Editing a minibinder against an Imm1 family immunity protein

The target was an Imm1 family immunity protein from Allokutzneria, possibly a single domain of it. Its site spanned several strands and their neighboring loops, with a mix of acidic, aromatic and small nonpolar side chains.

Target sequence: MTINVAWQTRHTGAWTTTRVEIGDPADIPAMLQRLETEQGLDATAVHLDRPRIAPHDHPDHDLRFGVRRRDGGCVGAIFFADTAGSWVTLGEGPEEGPVYAEMEFPARCEVSLNQLEGALIEFLRTRQRPTTVDWQPIE

Starting binder: RTLTEEEYYEAFKEFIDKYGDDFGFDYDDEEDFLYAFSFNNPDNDDNFIKRKMYTKFRRFILKYLRQ

The starting binder had 67 residues. Its N-terminus and first helix lay against the target loop running from I53 to H58, while its fourth helix stretched across the site from the target's W15 to T83. All structures here were models, and every effect on binding was predicted from them, never measured. Each round edited the baseline, the best design up to that point, and was compared with it.

Round 1 made R59V in the fourth helix, and the predicted effect was positive. The arginine had rested against the target's F79 and E104, forming a salt bridge with the latter. Valine gave up E104, kept F79 and reached the target's D62. A compact nonpolar group probably suited the surface beside the aromatic ring better than a long charged one. R59V entered the baseline.

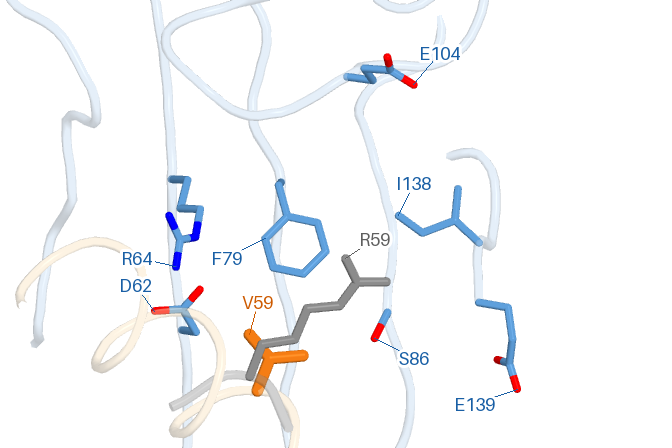
R59V near the target's D62, F79 and E104, with the old side chain in gray, the new one in orange and target residues in blue. Throughout, dashed lines are the polar contacts of just the one model drawn; only those that persist from model to model count as bonds in the text.

Round 2 tried L65H, near the end of the same helix, which was computed to be unfavorable. Both side chains lay against the target's I53 and T83, but a polar ring was presumably a poorer partner for isoleucine than leucine had been. The binder's L3 also lost its backbone hydrogen bond to the target's A54.

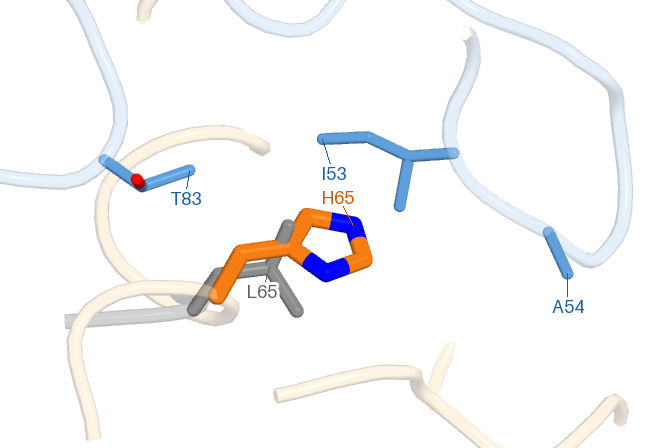
L65H with the target's I53, A54 and T83.

In round 3, L3V in the N-terminal loop had a negative predicted effect. Valine preserved the backbone hydrogen bond to the target's A54 and added contact with I53, while the binder's Y8 lost touch with the target's P55. The edit may have shifted the first helix, though this exchange of contacts did not clearly explain the result.

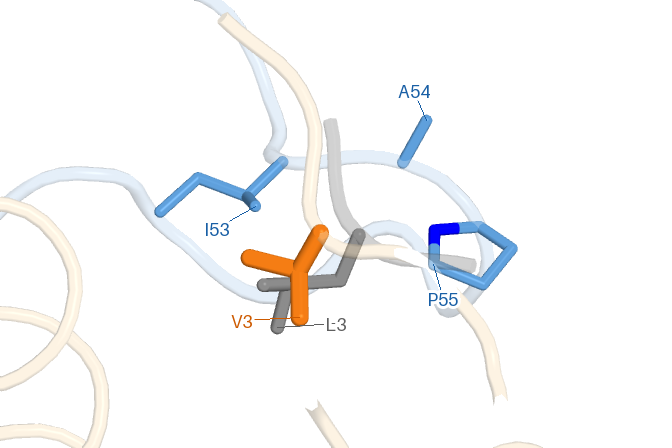
L3V with the target's I53, A54 and P55.

Round 4 combined P42W/L62K and was computed to be strongly unfavorable. P42, in the third helix, had only grazed the target's R19, whereas L62, in the fourth, had nestled among the target's D60, H61, A81 and D82. The variant could not be placed on the target with confidence, so its contacts were unknown. Lysine might have been costly to bury despite the nearby acids, or tryptophan might have disturbed the third helix.

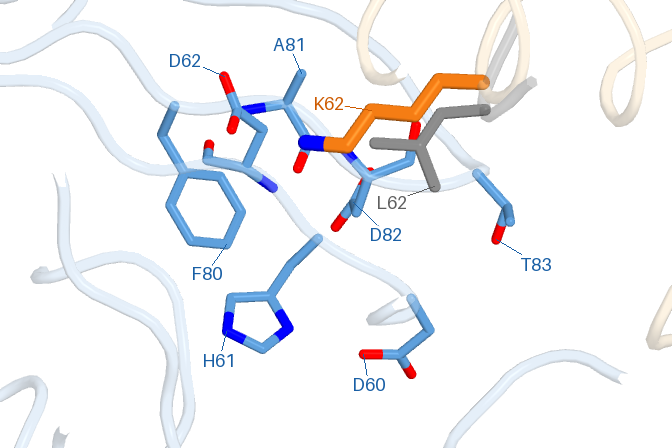
L62K among the target's D60, H61, A81 and D82, with the variant laid onto the earlier design's pose.

Round 5 introduced F48R in the fourth helix, and the predicted effect was positive. Phenylalanine had leaned on the target's Q8 and W15. Arginine kept both contacts, reached L41, hydrogen-bonded to Q8 and formed a salt bridge with the target's D42. It likely suited this mixed surface because it can lie along an aromatic ring while offering a charged tip to an acid. F48R was carried forward.

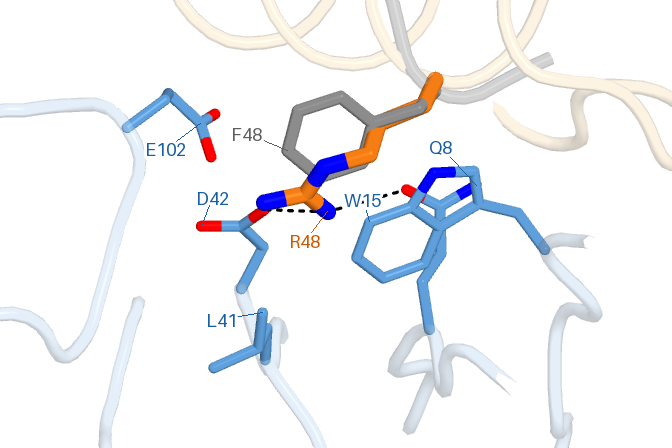
F48R with the target's Q8, W15, L41 and D42.

Round 6 reversed a charge in that helix with R51D, which was computed to be unfavorable. R51 had hydrogen-bonded to the target's T44 and to the backbone of A6 and D42, while lying against Q8 and D42. Aspartate barely reached Q8. Short, negative and unable to donate hydrogen bonds, it seemed poorly matched to a spot lined with oxygen atoms.

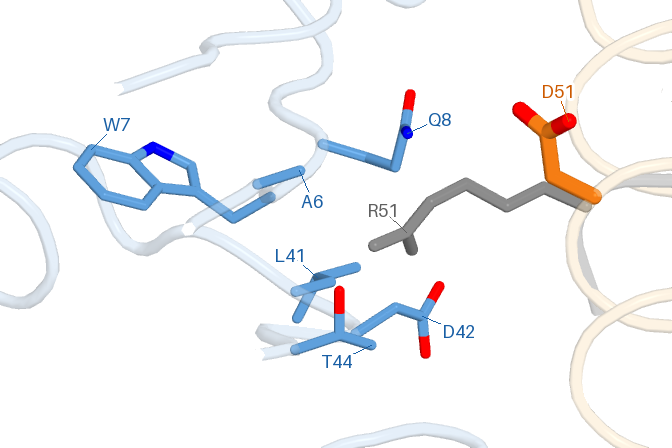
R51D with the target's A6, Q8, D42 and T44.

For R48Q/R51L in round 7, the predicted effect was negative. Glutamine held none of R48's contacts with the target's Q8, W15, L41 and D42. Leucine still touched Q8 but could not replace the hydrogen bonds of R51. Either loss could have mattered, and the paired edits did not reveal their shares.

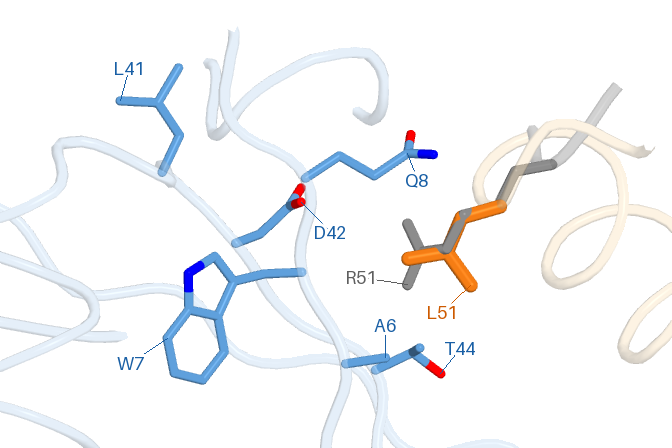
R51L with the target's A6, Q8, D42 and T44.

Round 8 tested Y8L in the first helix and was computed to be about neutral. Tyrosine had covered the target's P55, H56 and H58 and hydrogen-bonded to H58. Leucine lay against A54, P55 and H58, and the binder's L3 gained a backbone hydrogen bond to the target's I53. Nonpolar contact and small adjustments apparently made up for the missing hydroxyl. The baseline kept Y8.

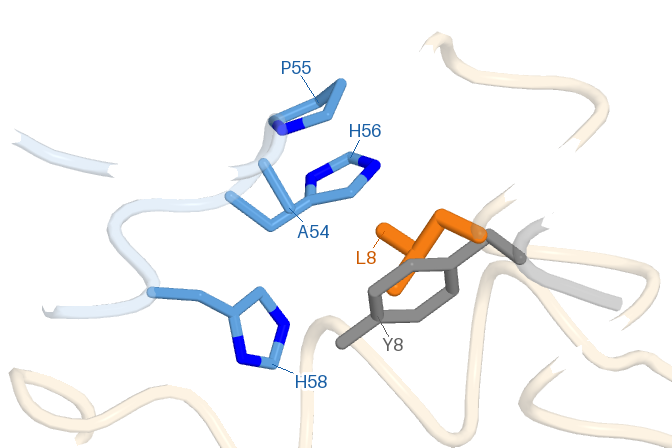
Y8L with the target's A54, P55, H56 and H58.

Round 9 paired E10R/D45Q, and the predicted effect was positive. Position 10, in the first helix, had no consistent target contact before or after. D45, in the third helix, had touched the target's T17 and R19 in the starting design but no longer did so reliably. With glutamine there, a backbone hydrogen bond formed to T17. Better seating of the third helix might have helped, as might the added positive charge near an acidic target. Both edits joined the baseline, with neither tested alone.

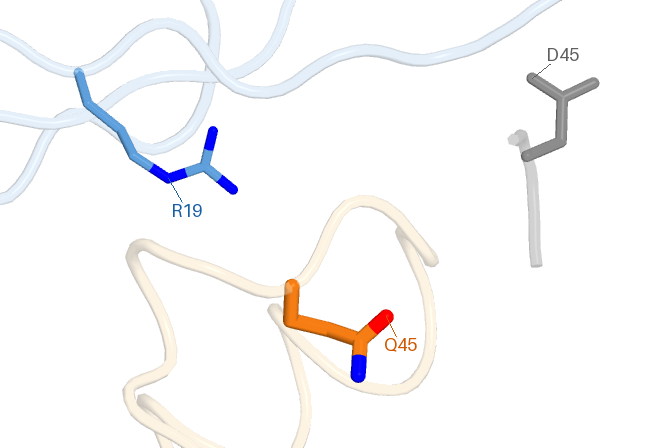
D45Q near the target's R19, with the old binder laid onto the new pose.

In round 10, K52R/T55S in the fourth helix left the prediction essentially unchanged. K52 had formed a salt bridge with the target's E102, whereas arginine rested against the target's D42. Serine kept threonine's backbone hydrogen bond to the target's R64 and added hydrogen bonds to D62 and R64. The gains and losses may have canceled, and the pair was not kept.

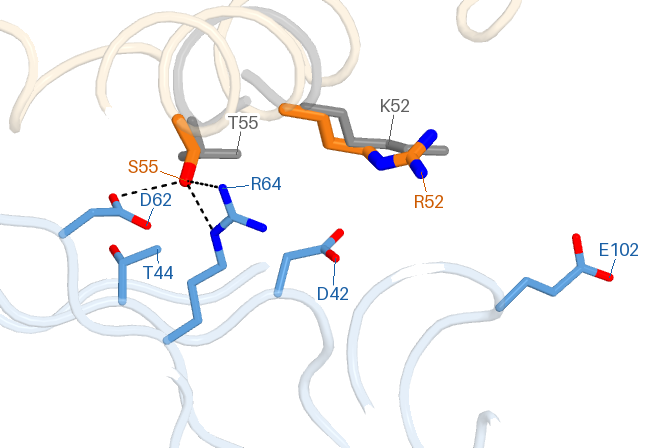
K52R/T55S with the target's D42, D62, R64 and E102.

Round 11 made R48V, which was computed to be unfavorable. Valine touched only the target's W15, giving up Q8, L41 and the salt bridge with D42. The binder's Q45 and D46 also lost their hydrogen bonds to the target's T17. Together with round 5, this suggested that position 48 benefited from reach and charge as well as contact with the tryptophan.

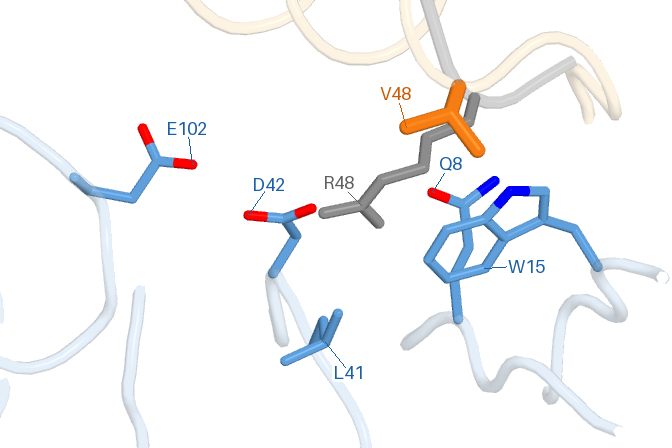
R48V with the target's Q8, W15, L41 and D42.

Round 12 brought F39Y/R51K/V59I/R66K, and the predicted effect was strongly negative. In the second helix, position 39 moved from the target's H56 to its R52 and P59. Isoleucine at 59 touched the target's D62 and F79, as valine had. Lysine at 51 retained only the hydrogen bond to the backbone of the target's D42. In the C-terminal loop, R66 had lain along the target's T83 and G85 and hydrogen-bonded to S86 and the backbone of D82 and G85, but lysine bonded only to the backbone of A84. The thinner hydrogen bonding of the lysines was a plausible cause, though this round isolated no edit.

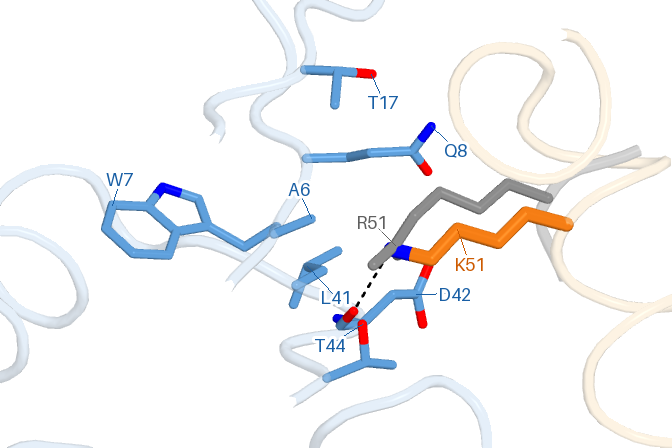
R51K with the target's A6, Q8, D42 and T44.

Round 13 took R51K alone, and it was computed to be strongly unfavorable. Lysine touched the target's Q8 and bonded to the backbone of D42, but lost A6 and T44. Nearby, the binder's D46 lost hydrogen bonds to the target's Q8 and T17, and R48 lost its bond to Q8. Positive charge was evidently not enough. Arginine's broad guanidinium group can donate hydrogen bonds in several directions, which probably steadied this whole region. R51K could therefore have accounted for much of the loss in round 12.

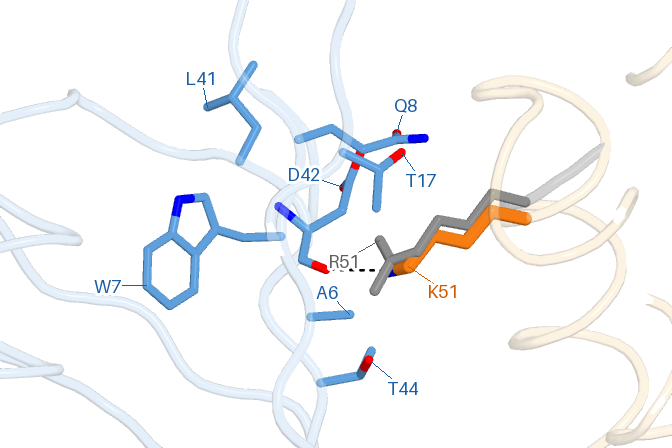
R51K with the target's A6, Q8, T17, D42 and T44.

Round 14 tried Q45H/K52Y, with a negative predicted effect. Histidine preserved the backbone hydrogen bond to the target's T17. Tyrosine lay against the target's E102 and bonded to its backbone, replacing the salt bridge made by lysine. Losing a positive charge beside that acid was a possible explanation, although the histidine could also have contributed.

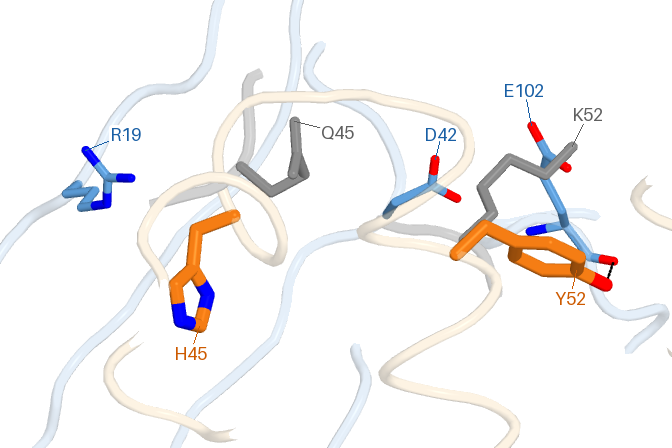
Q45H/K52Y with the target's R19, D42 and E102.

Round 15 combined N41P/P42E/K52R/R58L and was computed to be favorable. In the third helix, position 41 stayed clear of the target, and E42 just brushed the target's R19. In the fourth, arginine at 52 kept the salt bridge with the target's E102. Leucine at 58 retained contact with the target's P59 and D62 while giving up a salt bridge to D62. Elsewhere, the binder's Q45 gained a backbone hydrogen bond to the target's Q8, and its Y54 bonded to the target's H58. Leucine may have fitted better against P59, and moving the binder's proline may have reshaped the third helix, but no edit could be credited individually. All four were carried forward.

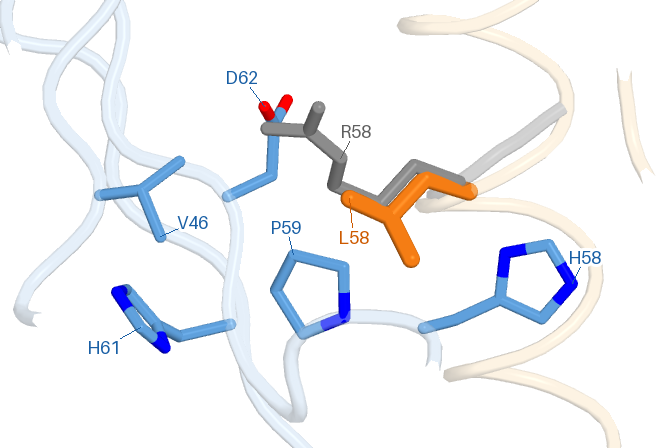
R58L with the target's H58, P59, H61 and D62.

For E5D/F39L/Q45D/L62F in round 16, the predicted effect was strongly negative. In the first helix, the shorter aspartate lost E5's hydrogen bond to the target's H56 and scarcely reached P55. Leucine at 39 left H56 and only grazed H58. Aspartate at 45 lost the contacts with the target's Q8, T17 and R19. Phenylalanine at 62 kept leucine's partners and added the target's I53 and T83, but the binder's V59 and I61 lost contact with the target's A81 and H58, respectively. The larger ring might have lifted the helix, though the other losses offered equally reasonable explanations.

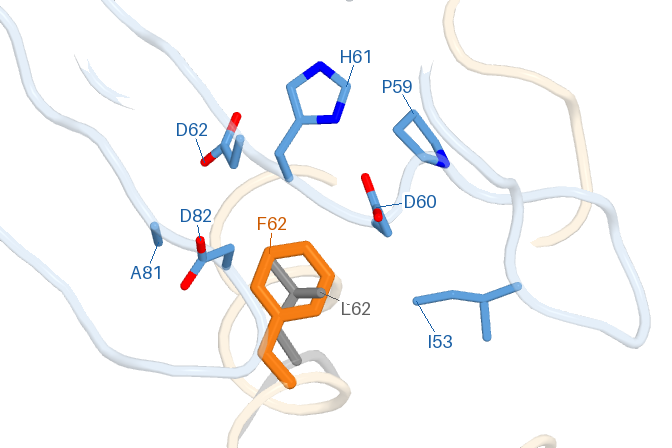
L62F with the target's I53, D60, H61, A81 and D82.

Round 17 made L3Q, which was computed to be strongly unfavorable. The backbone hydrogen bond to the target's A54 disappeared, and glutamine found no lasting contact. The binder's T2 also lost the target's A54, and its E5 and S38 lost H56. Since valine had also fared worse here, leucine's particular size and shape may have helped position the N-terminus, even though its direct contact came through the backbone.

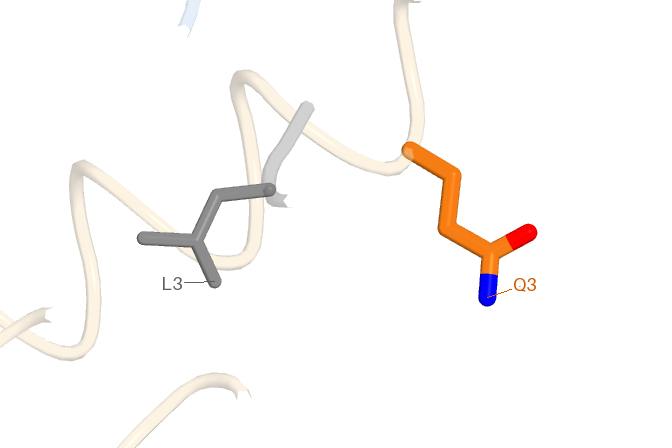
L3Q with the old binder laid onto the new pose and no target residue close enough to be drawn.

The best design overall was the baseline from round 15, carrying E10R/N41P/P42E/D45Q/F48R/K52R/R58L/V59 in place of the starting residues, with V59 coming from the R59V edit. It was predicted to bind far better than the starting design, and its interface was modelled with confidence.

Final binder: RTLTEEEYYRAFKEFIDKYGDDFGFDYDDEEDFLYAFSFNPEDNQDNRIKRRMYTKFLVFILKYLRQ

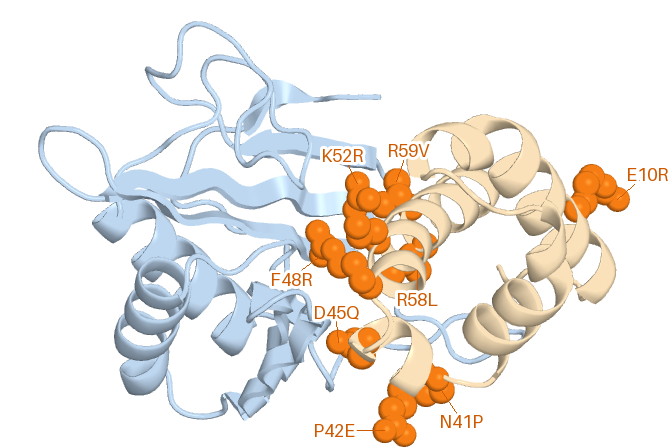
The whole final complex, with the target in pale blue, the binder in pale orange and the side chains that differ from the start as orange spheres.

The predictions favored a binder whose fourth helix carried most of the interface, with a positive end and a nonpolar stretch beyond it. At the positive end, they favored arginine at 51, bonding to the target's A6, D42 and T44, and arginine at 48, spanning the target's Q8, W15 and D42. Lysine or arginine at 52 paired with the target's E102. Farther along, they favored valine at 59 beside the target's F79 and leucine at 65 against its I53 and T83. Leucines at 58 and 62 and arginine at 66 completed this face, although their support came only from combined edits.

Outside that helix, the predictions favored leucine at binder position 3, with its backbone bonded to the target's A54, and accepted tyrosine or leucine at 8. The changes to avoid were replacing R51, even with lysine, shortening R48, exchanging L3 for valine or glutamine, and putting histidine at 65. Lysine or phenylalanine at 62 also called for caution. Salt bridges were not always worth preserving, since the predictions favored a charged side chain at 48 but a small nonpolar one at 59.